Engineer: The target is a Kazal-type serine protease inhibitor domain-containing protein from Nitrosomonas: MNTLITWLVNSCVLISGRKMKGLGYILIGGMFLFNTISALAEHRAVNVNIGGTGGAVDSASEQKVRKVIGHAFKDGAVDTLYVYSPRAGGPIFIEGGLSLCAEAGFSATTEKFIDFIQRLNAIHPPSGTFYNVELTKACEPIDVMNQPQTCGGIQGKQCASTQQYCDFGIGHCQIADAEGTCKDKPTICTKQYEPVCGCNGITYGNACEAAAAGASIDHVGECNPSQP

The starting nanobody, numbered sequentially along its chain, is: QVQLQESGGGLVQAGGSLRLSCAASGRISSNSAMGWFRQAPGKEREFVAAVILALDIPYNADSVKGRFTISRDNAKNTVSLQMNSLKPEDTAVYYCAAASRFTRNPSAYPYWGQGTQVTVSS

Co-folded model of the target and the binder:
């Protein structure tokens, strides 16, 4: 049993020992120790977030986080890592920072995982760097394989290719900081007339022609004649 | 869909070196993990090394520590495995794999290459 768990148990036993002659104290002490041990055993994952609060993240602290995670894999304290940063709409969207979650594996002892958490908590970034370490039961799974790039949002992200455009979805022209999905511009469209109104106020003959022009759609149908 | 393509396998004498390369096609986030597994005849597939592309922090199996180095190439979504001081027990089919998270568990990797044979002669 590691030093933190042993210290907590010894502290609770000493307090409970002086008061264990009463039925209420015995029940309270036993429930406290049991709940504490159960909570630690259930929380086998950790969210780690580090970033700048008004400037760049402290690079030395970020490097320490990377090293602690690397050692945790090497000594078997963790077996799984999700990286959430950098991405739009993540739990923390911080340029130059890290947002990640690590999980203990089946073979990781509670002692090894707690040692890993203590090493994370020993990192003390200077003011101007946000740092948060939060135990959780499991990491939030993400699927980053074969997903379209996001675009727009508060940062106004552009798609990586001029052959793509930012599709905000139908009816989102008026939403400030709307987030969209990068889609390929079609090169060939049918001549079928099924008009749509682009967010740019232009009527297109069909949705394909709006996409080829790189325009998101305000609504199905022609634009209102009173609009520009 | 994501597709993985290995290259660089072959026959080498013990003590020699090989460099494997794997390129991912399709849309893959830099937050993805890419890595190498191997399978010797009659054995289960085992973890060799992996990296999360965005972090460029390698993780190696103990059996290859100090001898193999995983690295991300300058081109995104490409990883390489430098294999030095090769031993006959390194003989296996080497597979590139990719997933939305790093793990040593092969069952958690949905995407695999076809494999490349590495043979280390005595």
């Amino acid at each position: 049993m590691n030093t933190l768990i042993t210290w907590l148990v010894n502290s609770c036993v000493l307090i409970s020992g002086r008061k264990m002659k009463g039925l209420g104290y015995i029940l309270i002490g036993g429930m406290f120790l049991f709940n504490t041990i159960s909570a630690l055993a259930e929380h086998r994952a950790v969210n780690v977030n580090i970033g700048g609060t008004g400037g760049a993240v402290d690079s030395a602290s970020e490097q320490k986080v990377r090293k602690v995670i690397g050692h945790a894999f090497k000594d078997g304290a963790v077996d799984t890592l999700y990286v959430y940063s950098p991405r739009a709409g993540g739990p923390i969207f911080i340029e130059g920072g890290l947002s990640l979650c690590a999980e203990a594996g089946f073979s990781a002892t509670t002692e090894k995982f707690i040692d890993f958490i203590q090493r994370l908590n020993a990192i003390h970034p200077p003011s101007g760097t946000f740092y948060n370490v939060e135990l959780t039961k499991a990491c939030e799974p993400i699927d980053v394989m074969n997903q379209p790039q996001t675009c727009g949002g508060i940062q106004g992200k552009q798609c990586a290719s001029t052959q793509q455009y930012c599709d905000f979805g139908i009816g989102h022209c008026q939403i400030a900081d709307a987030e969209g999905t990068c889609k390929d511009k079609p090169t060939i469209c049918t001549k079928q007339y099924e008009p749509v109104c682009g967010c740019n106020g232009i009527t297109y003959g069909n949705a394909c022609e709006a996409a080829a022009a790189g325009a998101s759609i305000d609504h199905v149908g022609e634009c209102n004649p009173s609009q520009p | 869909q994501v597709q993985l393509q290995e290259s660089g396998g072959g026959l080498v004498q013990a003590g020699g070196s090989l460099r494997l390369s794997c390129a991912a096609s399709g849309r893959i986030s830099s937050n993805s993990a890419m890595g190498w597994f191997r399978q010797a005849p009659g054995k289960e597939r085992e973890f060799v090394a992996a990296v999360i592309l965005a972090l460029d922090i390698p993780y190696n199996a103990d059996s290859v520590k100090g001898r193999f180095t995983i690295s991300r190439d300058n081109a995104k979504n490409t990883v390489s495995l430098q294999m030095n001081s090769l031993k006959p027990e390194d003989t296996a089919v080497y597979y590139c794999a990719a997933a939305s998270r790093f793990t040593r568990n092969p069952s958690a990797y949905p995407y695999w290459g076809q494999g490349t044979q590495v043979t280390v002669s005595s």

Analyst: All structures and outcomes here come from computational prediction, not from measurement.

Engineer: S32, in the binder's CDR1, only grazes target V144 and M145. Should I expect S32D to leave binding intact, or alter it?

Analyst: Expect it to alter binding for the worse. D32 forms a salt bridge with target R87 and rests against M145, but binder S100 loses its hydrogen bond to target D143, and nearby CDR1 contacts slip. Those losses may outweigh the new charge pair. The starting design remains the reference.

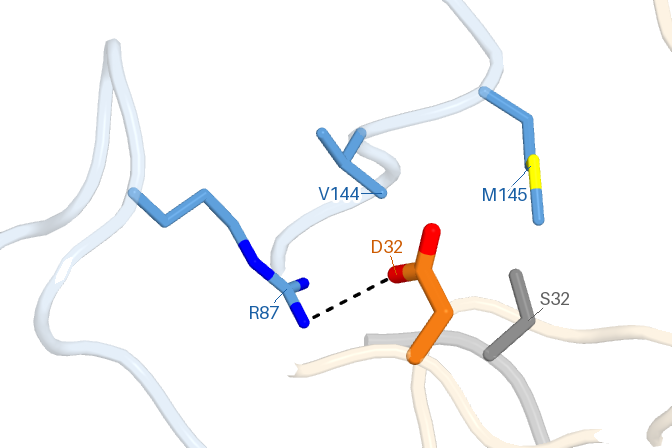
S32D beside target R87, V144 and M145, with the old side chain gray, the new one orange and target residues blue. The close-ups each come from a single predicted structure, whose polar contacts are dashed; only those that persist from model to model count as bonds in the text.

Engineer: Binder R27 brushes the target loop around N146, I52 sits against target L81 and V83, and Y111 against M145. Do R27T, I52Y and Y111F together help, hurt, or do nothing?

Analyst: They hurt badly in the prediction, leaving no reliable binding arrangement. Tyrosine may be too bulky at 52, but the three effects can't be separated.

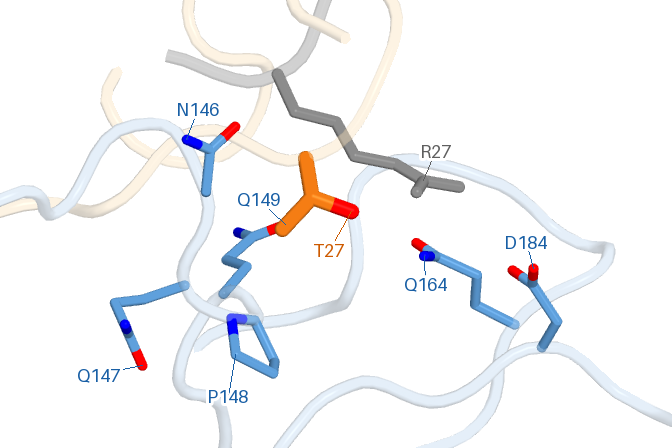
R27T with target N146, Q147, P148 and Q164.

Engineer: Binder N31 hydrogen-bonds to the backbone of target V83 and S85, while S100, in CDR3, bonds to target D143 and the V144 backbone. Does a variant with N31E, I52V and S100Y show enhanced affinity?

Analyst: No, predicted affinity is greatly diminished, and the nanobody can't be placed with confidence. Replacing two hydrogen-bonding side chains while trimming a hydrophobic one may remove too much support.

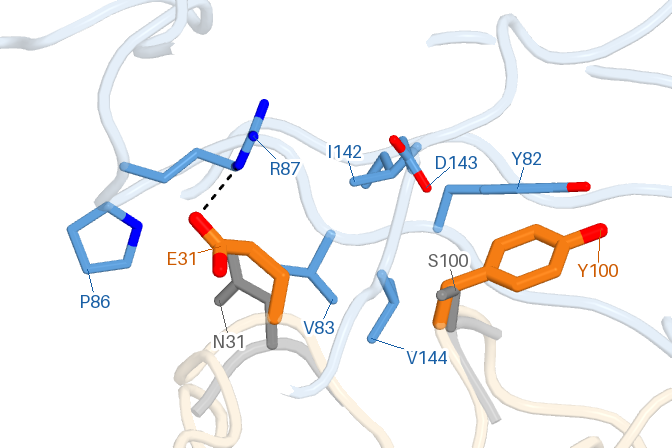
N31E and S100Y with target V83, R87, D143 and V144.

Engineer: Binder R101, in CDR3, lies against target T80 and Y82 and hydrogen-bonds to the latter. Does R101V, combined with S32A and I52L, make a weaker binder?

Analyst: No, it is predicted to be stronger. V101 retains contact with target Y82, while A32 and L52 keep their predecessors' partners. Binder F102 gains contact with target L81, though binder R104 loses a hydrogen bond. Better hydrophobic fit along this target strand is plausible, but no single change can take the credit. This variant becomes the reference.

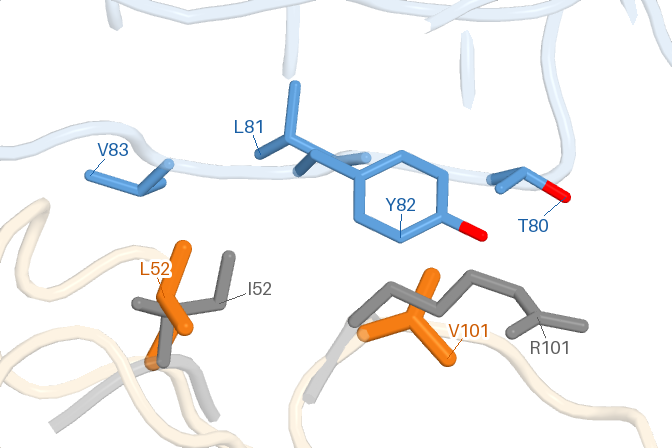
R101V and I52L with target T80, L81, Y82 and V83.

Engineer: Binder S100 still bonds to target D143 and V144. Should I expect S100N to preserve binding?

Analyst: No, expect it to be far worse, with no dependable pose. Asparagine is polar too, but its larger amide probably can't reproduce the geometry of serine's hydroxyl.

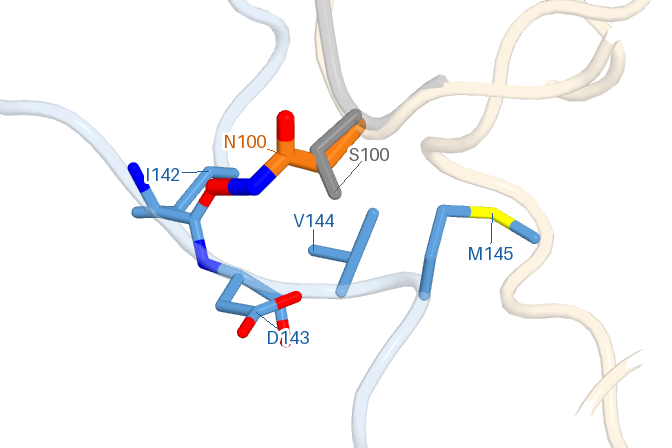
S100N with target I142, D143, V144 and M145.

Engineer: Its CDR3 neighbor A99 scarcely reaches target M145. How does A99M rate?

Analyst: It hurts predicted binding severely. There is no trustworthy pose to inspect, though a long side chain here might crowd the loop and displace binder S100.

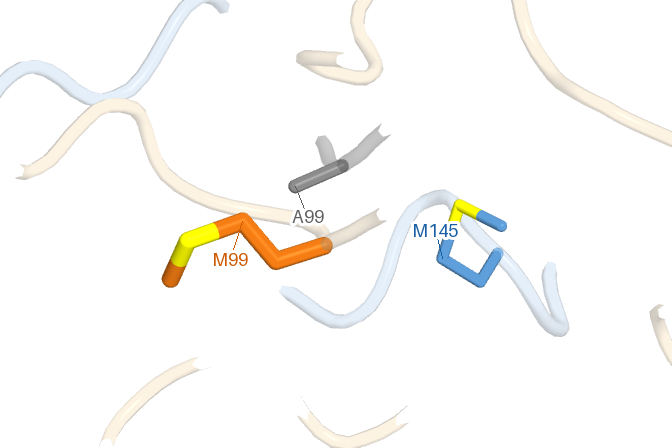
A99M beside target M145.

Engineer: Does S100Y alone, replacing the serine that bonds to target D143 and V144, enhance affinity over the reference?

Analyst: No, modelled affinity is diminished. Y100 lies against target I142, V144 and Q147, but the hydrogen bonds vanish, and binder V2, I28 and S29 lose contacts with that same loop. The ring's packing seems a poor substitute.

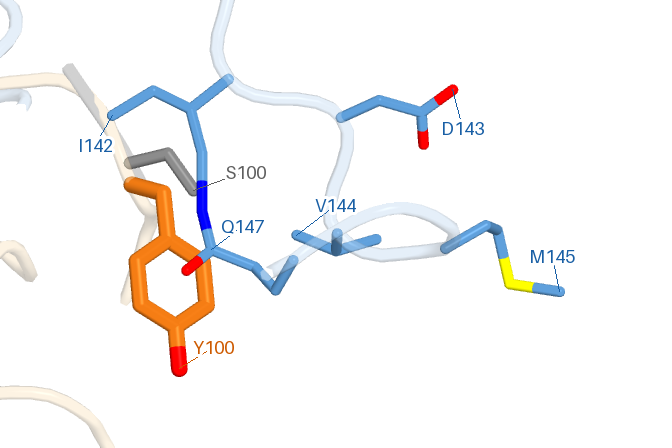
S100Y with target I142, D143, V144, M145 and Q147.

Engineer: In CDR2, the backbone of A54 hydrogen-bonds to target R66. Does A54S weaken the binder?

Analyst: No, it is predicted to strengthen it. S54 itself only skims target V83 and no longer makes that bond. Elsewhere, binder Y59 gains contact with target D79, and framework K65 bonds to the backbone of target K74. The benefit may therefore be indirect, through a small resettling of CDR2. A54S joins the reference.

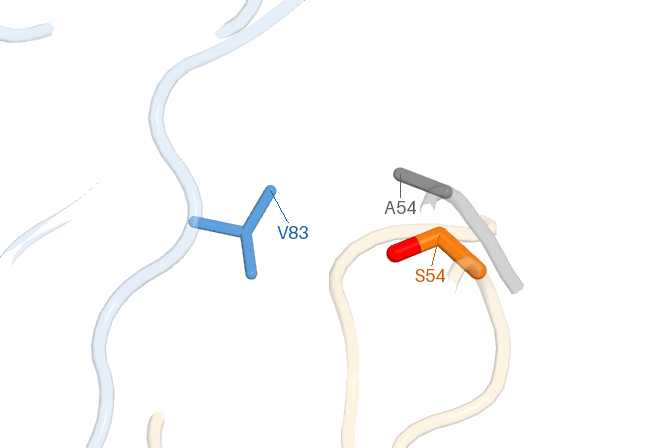
A54S beside target V83.

Engineer: Binder S29 contacts target V144, L55 rests on target R66 and L98, and S100 now bonds to the target's M145 backbone as well as D143 and V144. Should I expect S29Y, L55W and S100L to leave binding intact?

Analyst: No, expect it to worsen. The pose shifts, with W55 reaching target R66, I69, L81, L98 and L100. Binder Y29 hardly meets V144, and the leucine at binder position 100 touches target I142 and V144 without hydrogen bonds. Losing serine is a plausible cause, although the other two changes remain untested alone.

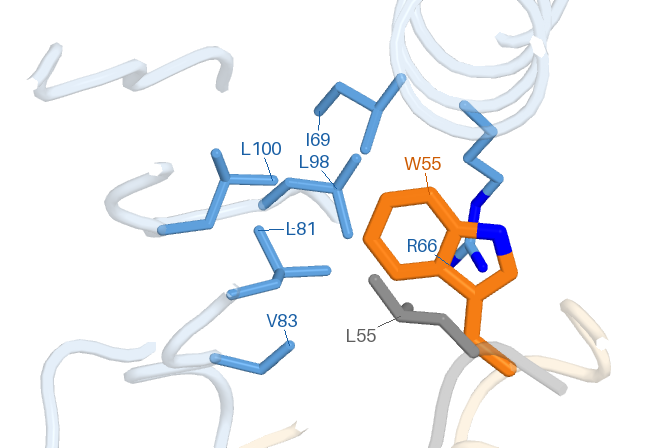
L55W with target R66, I69, L81, V83, L98 and L100.

Engineer: Rate L55R, at that CDR2 leucine against target R66 and L98: helps, hurts, or neutral?

Analyst: It hurts greatly, by prediction, and no convincing complex emerges. Arginine would bring positive charge next to target R66 and onto a hydrophobic patch, both probably unfavorable.

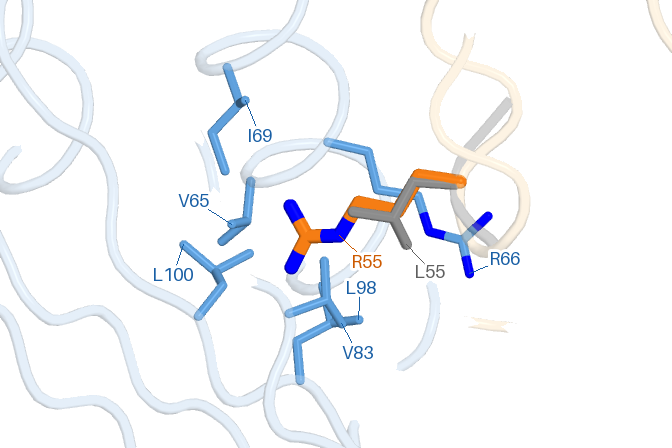
L55R, laid onto the reference's pose, with target R66, I69, V83 and L98.

Engineer: Binder S100 bonds to the acidic target D143 and the adjoining backbone. Does S100K enhance affinity?

Analyst: No, computed affinity falls sharply. K100 forms no salt bridge and merely grazes target I142, while binder V2, I28 and S29 again lose loop contacts. Lysine is probably too long to occupy serine's place, whatever its charge.

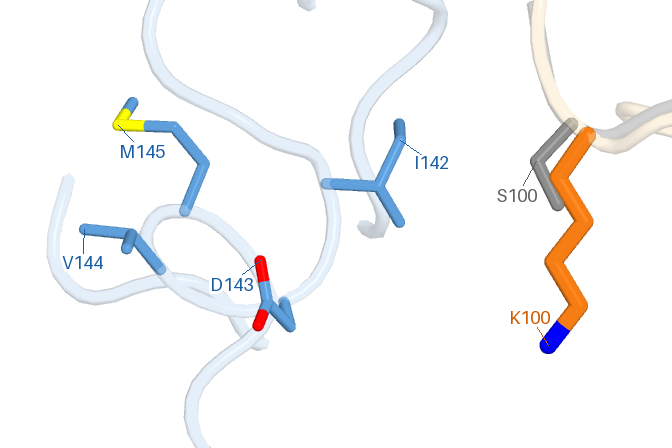
S100K with target I142, D143, V144 and M145.

Engineer: Does L55P, replacing the leucine that meets target R66 and L98, make a weaker binder?

Analyst: Yes, much weaker in the prediction. P55 makes no lasting target contact, and binder I57, Y59 and K65 lose interactions, although binder R104 picks up target F73. Proline lacks leucine's reach and may also distort CDR2.

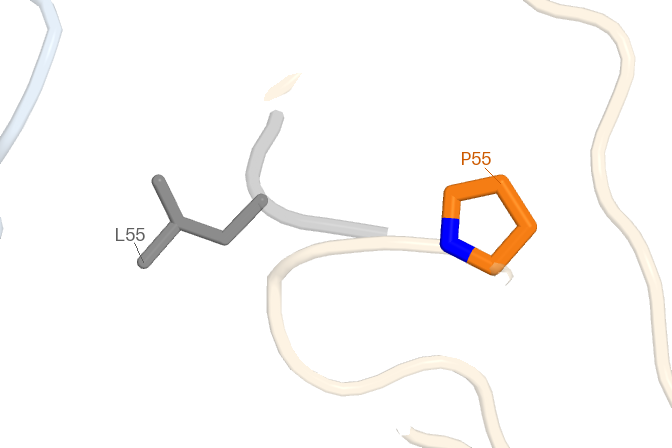
L55P, with the old binder laid onto the new pose.

Engineer: In CDR3, F102 nestles against target F73 and L81 and shares a backbone-to-backbone hydrogen bond with L81. Should I expect F102L to leave binding intact, or alter it?

Analyst: Expect it to alter binding for the better. L102 keeps all those interactions. Binder I57 gains contact with target F73, and the L55 backbone bonds to target R66, while binder T103 loses its bond to target D79. Leucine may let CDR2 settle closer than the aromatic ring allows. F102L enters the reference.

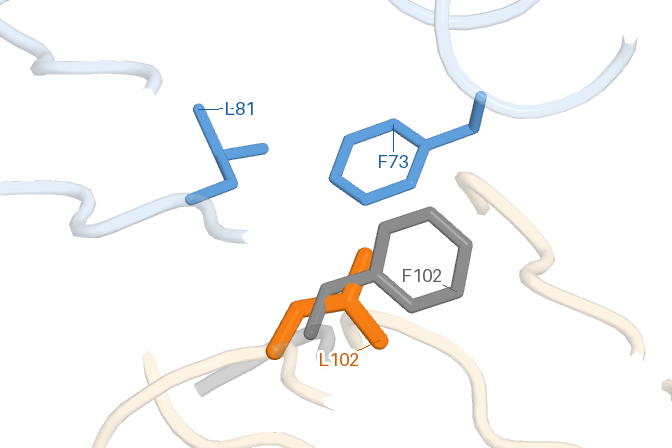
F102L with target F73 and L81.

Engineer: With binder L102 now against target F73 and L81, how does L102V rate?

Analyst: It hurts modelled binding badly. V102 retains the backbone bond and touches target F73, but no longer packs against L81. Valine, shorter and branched nearer the backbone, apparently can't fill the space.

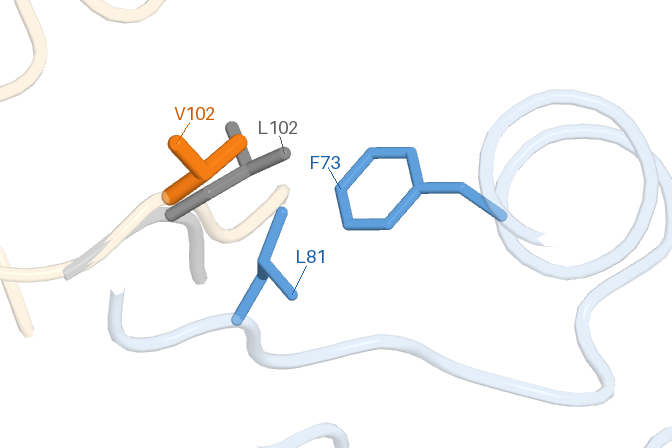
L102V with target F73 and L81.

Engineer: D56, in CDR2, lightly brushes target R66. Does D56S show enhanced affinity over the reference?

Analyst: No, predicted affinity is comparable. S56 has no persistent target contact, suggesting that the aspartate contributes little despite the nearby arginine. The reference keeps D56.

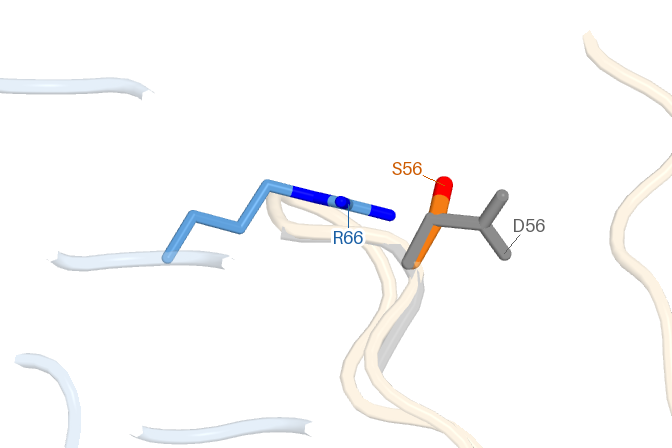
D56S beside target R66.

Engineer: Which design comes out best overall?

Analyst: The one carrying S32A, I52L, A54S, R101V and F102L. It has a confidently modelled interface and is predicted to bind far better than the start: QVQLQESGGGLVQAGGSLRLSCAASGRISSNAAMGWFRQAPGKEREFVAAVLLSLDIPYNADSVKGRFTISRDNAKNTVSLQMNSLKPEDTAVYYCAAASVLTRNPSAYPYWGQGTQVTVSS

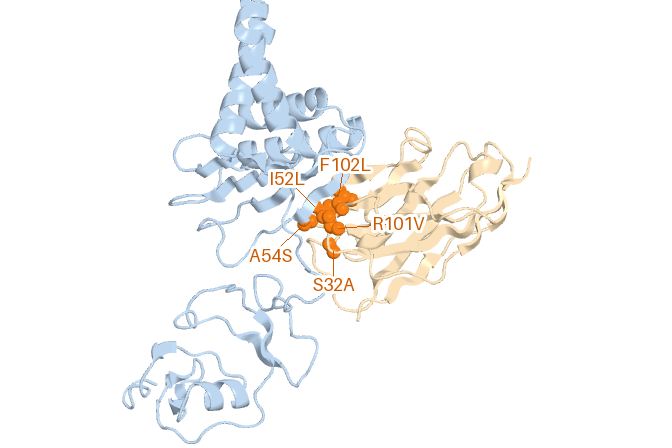
The whole final complex, with the target pale blue, the binder pale orange and side chains that differ from the start as orange spheres.

Engineer: What does this target want from a binder?

Analyst: The predictions favor moderately sized aliphatic side chains along the target's L81 to V83 strand and the neighboring helix. Binder L52 covers target L81 and V83, V101 meets Y82, and L102 spans F73 and L81, where leucine outperforms both phenylalanine and valine. In CDR2, L55 lies against target R66, V83 and L98, while binder I57 and Y59 flank target F73. Serine at binder position 54 seems to help indirectly.

At the target's D143 to M145 loop, they favor the small hydroxyl of binder S100, supported by packing from binder V2, I28, S29 and Y111. They disfavor every larger replacement tried at binder position 100, methionine at 99, aspartate at 32, and arginine or proline at 55. A new salt bridge or a bigger side chain appears to be a poor trade when it costs the hydrogen bonds to this loop.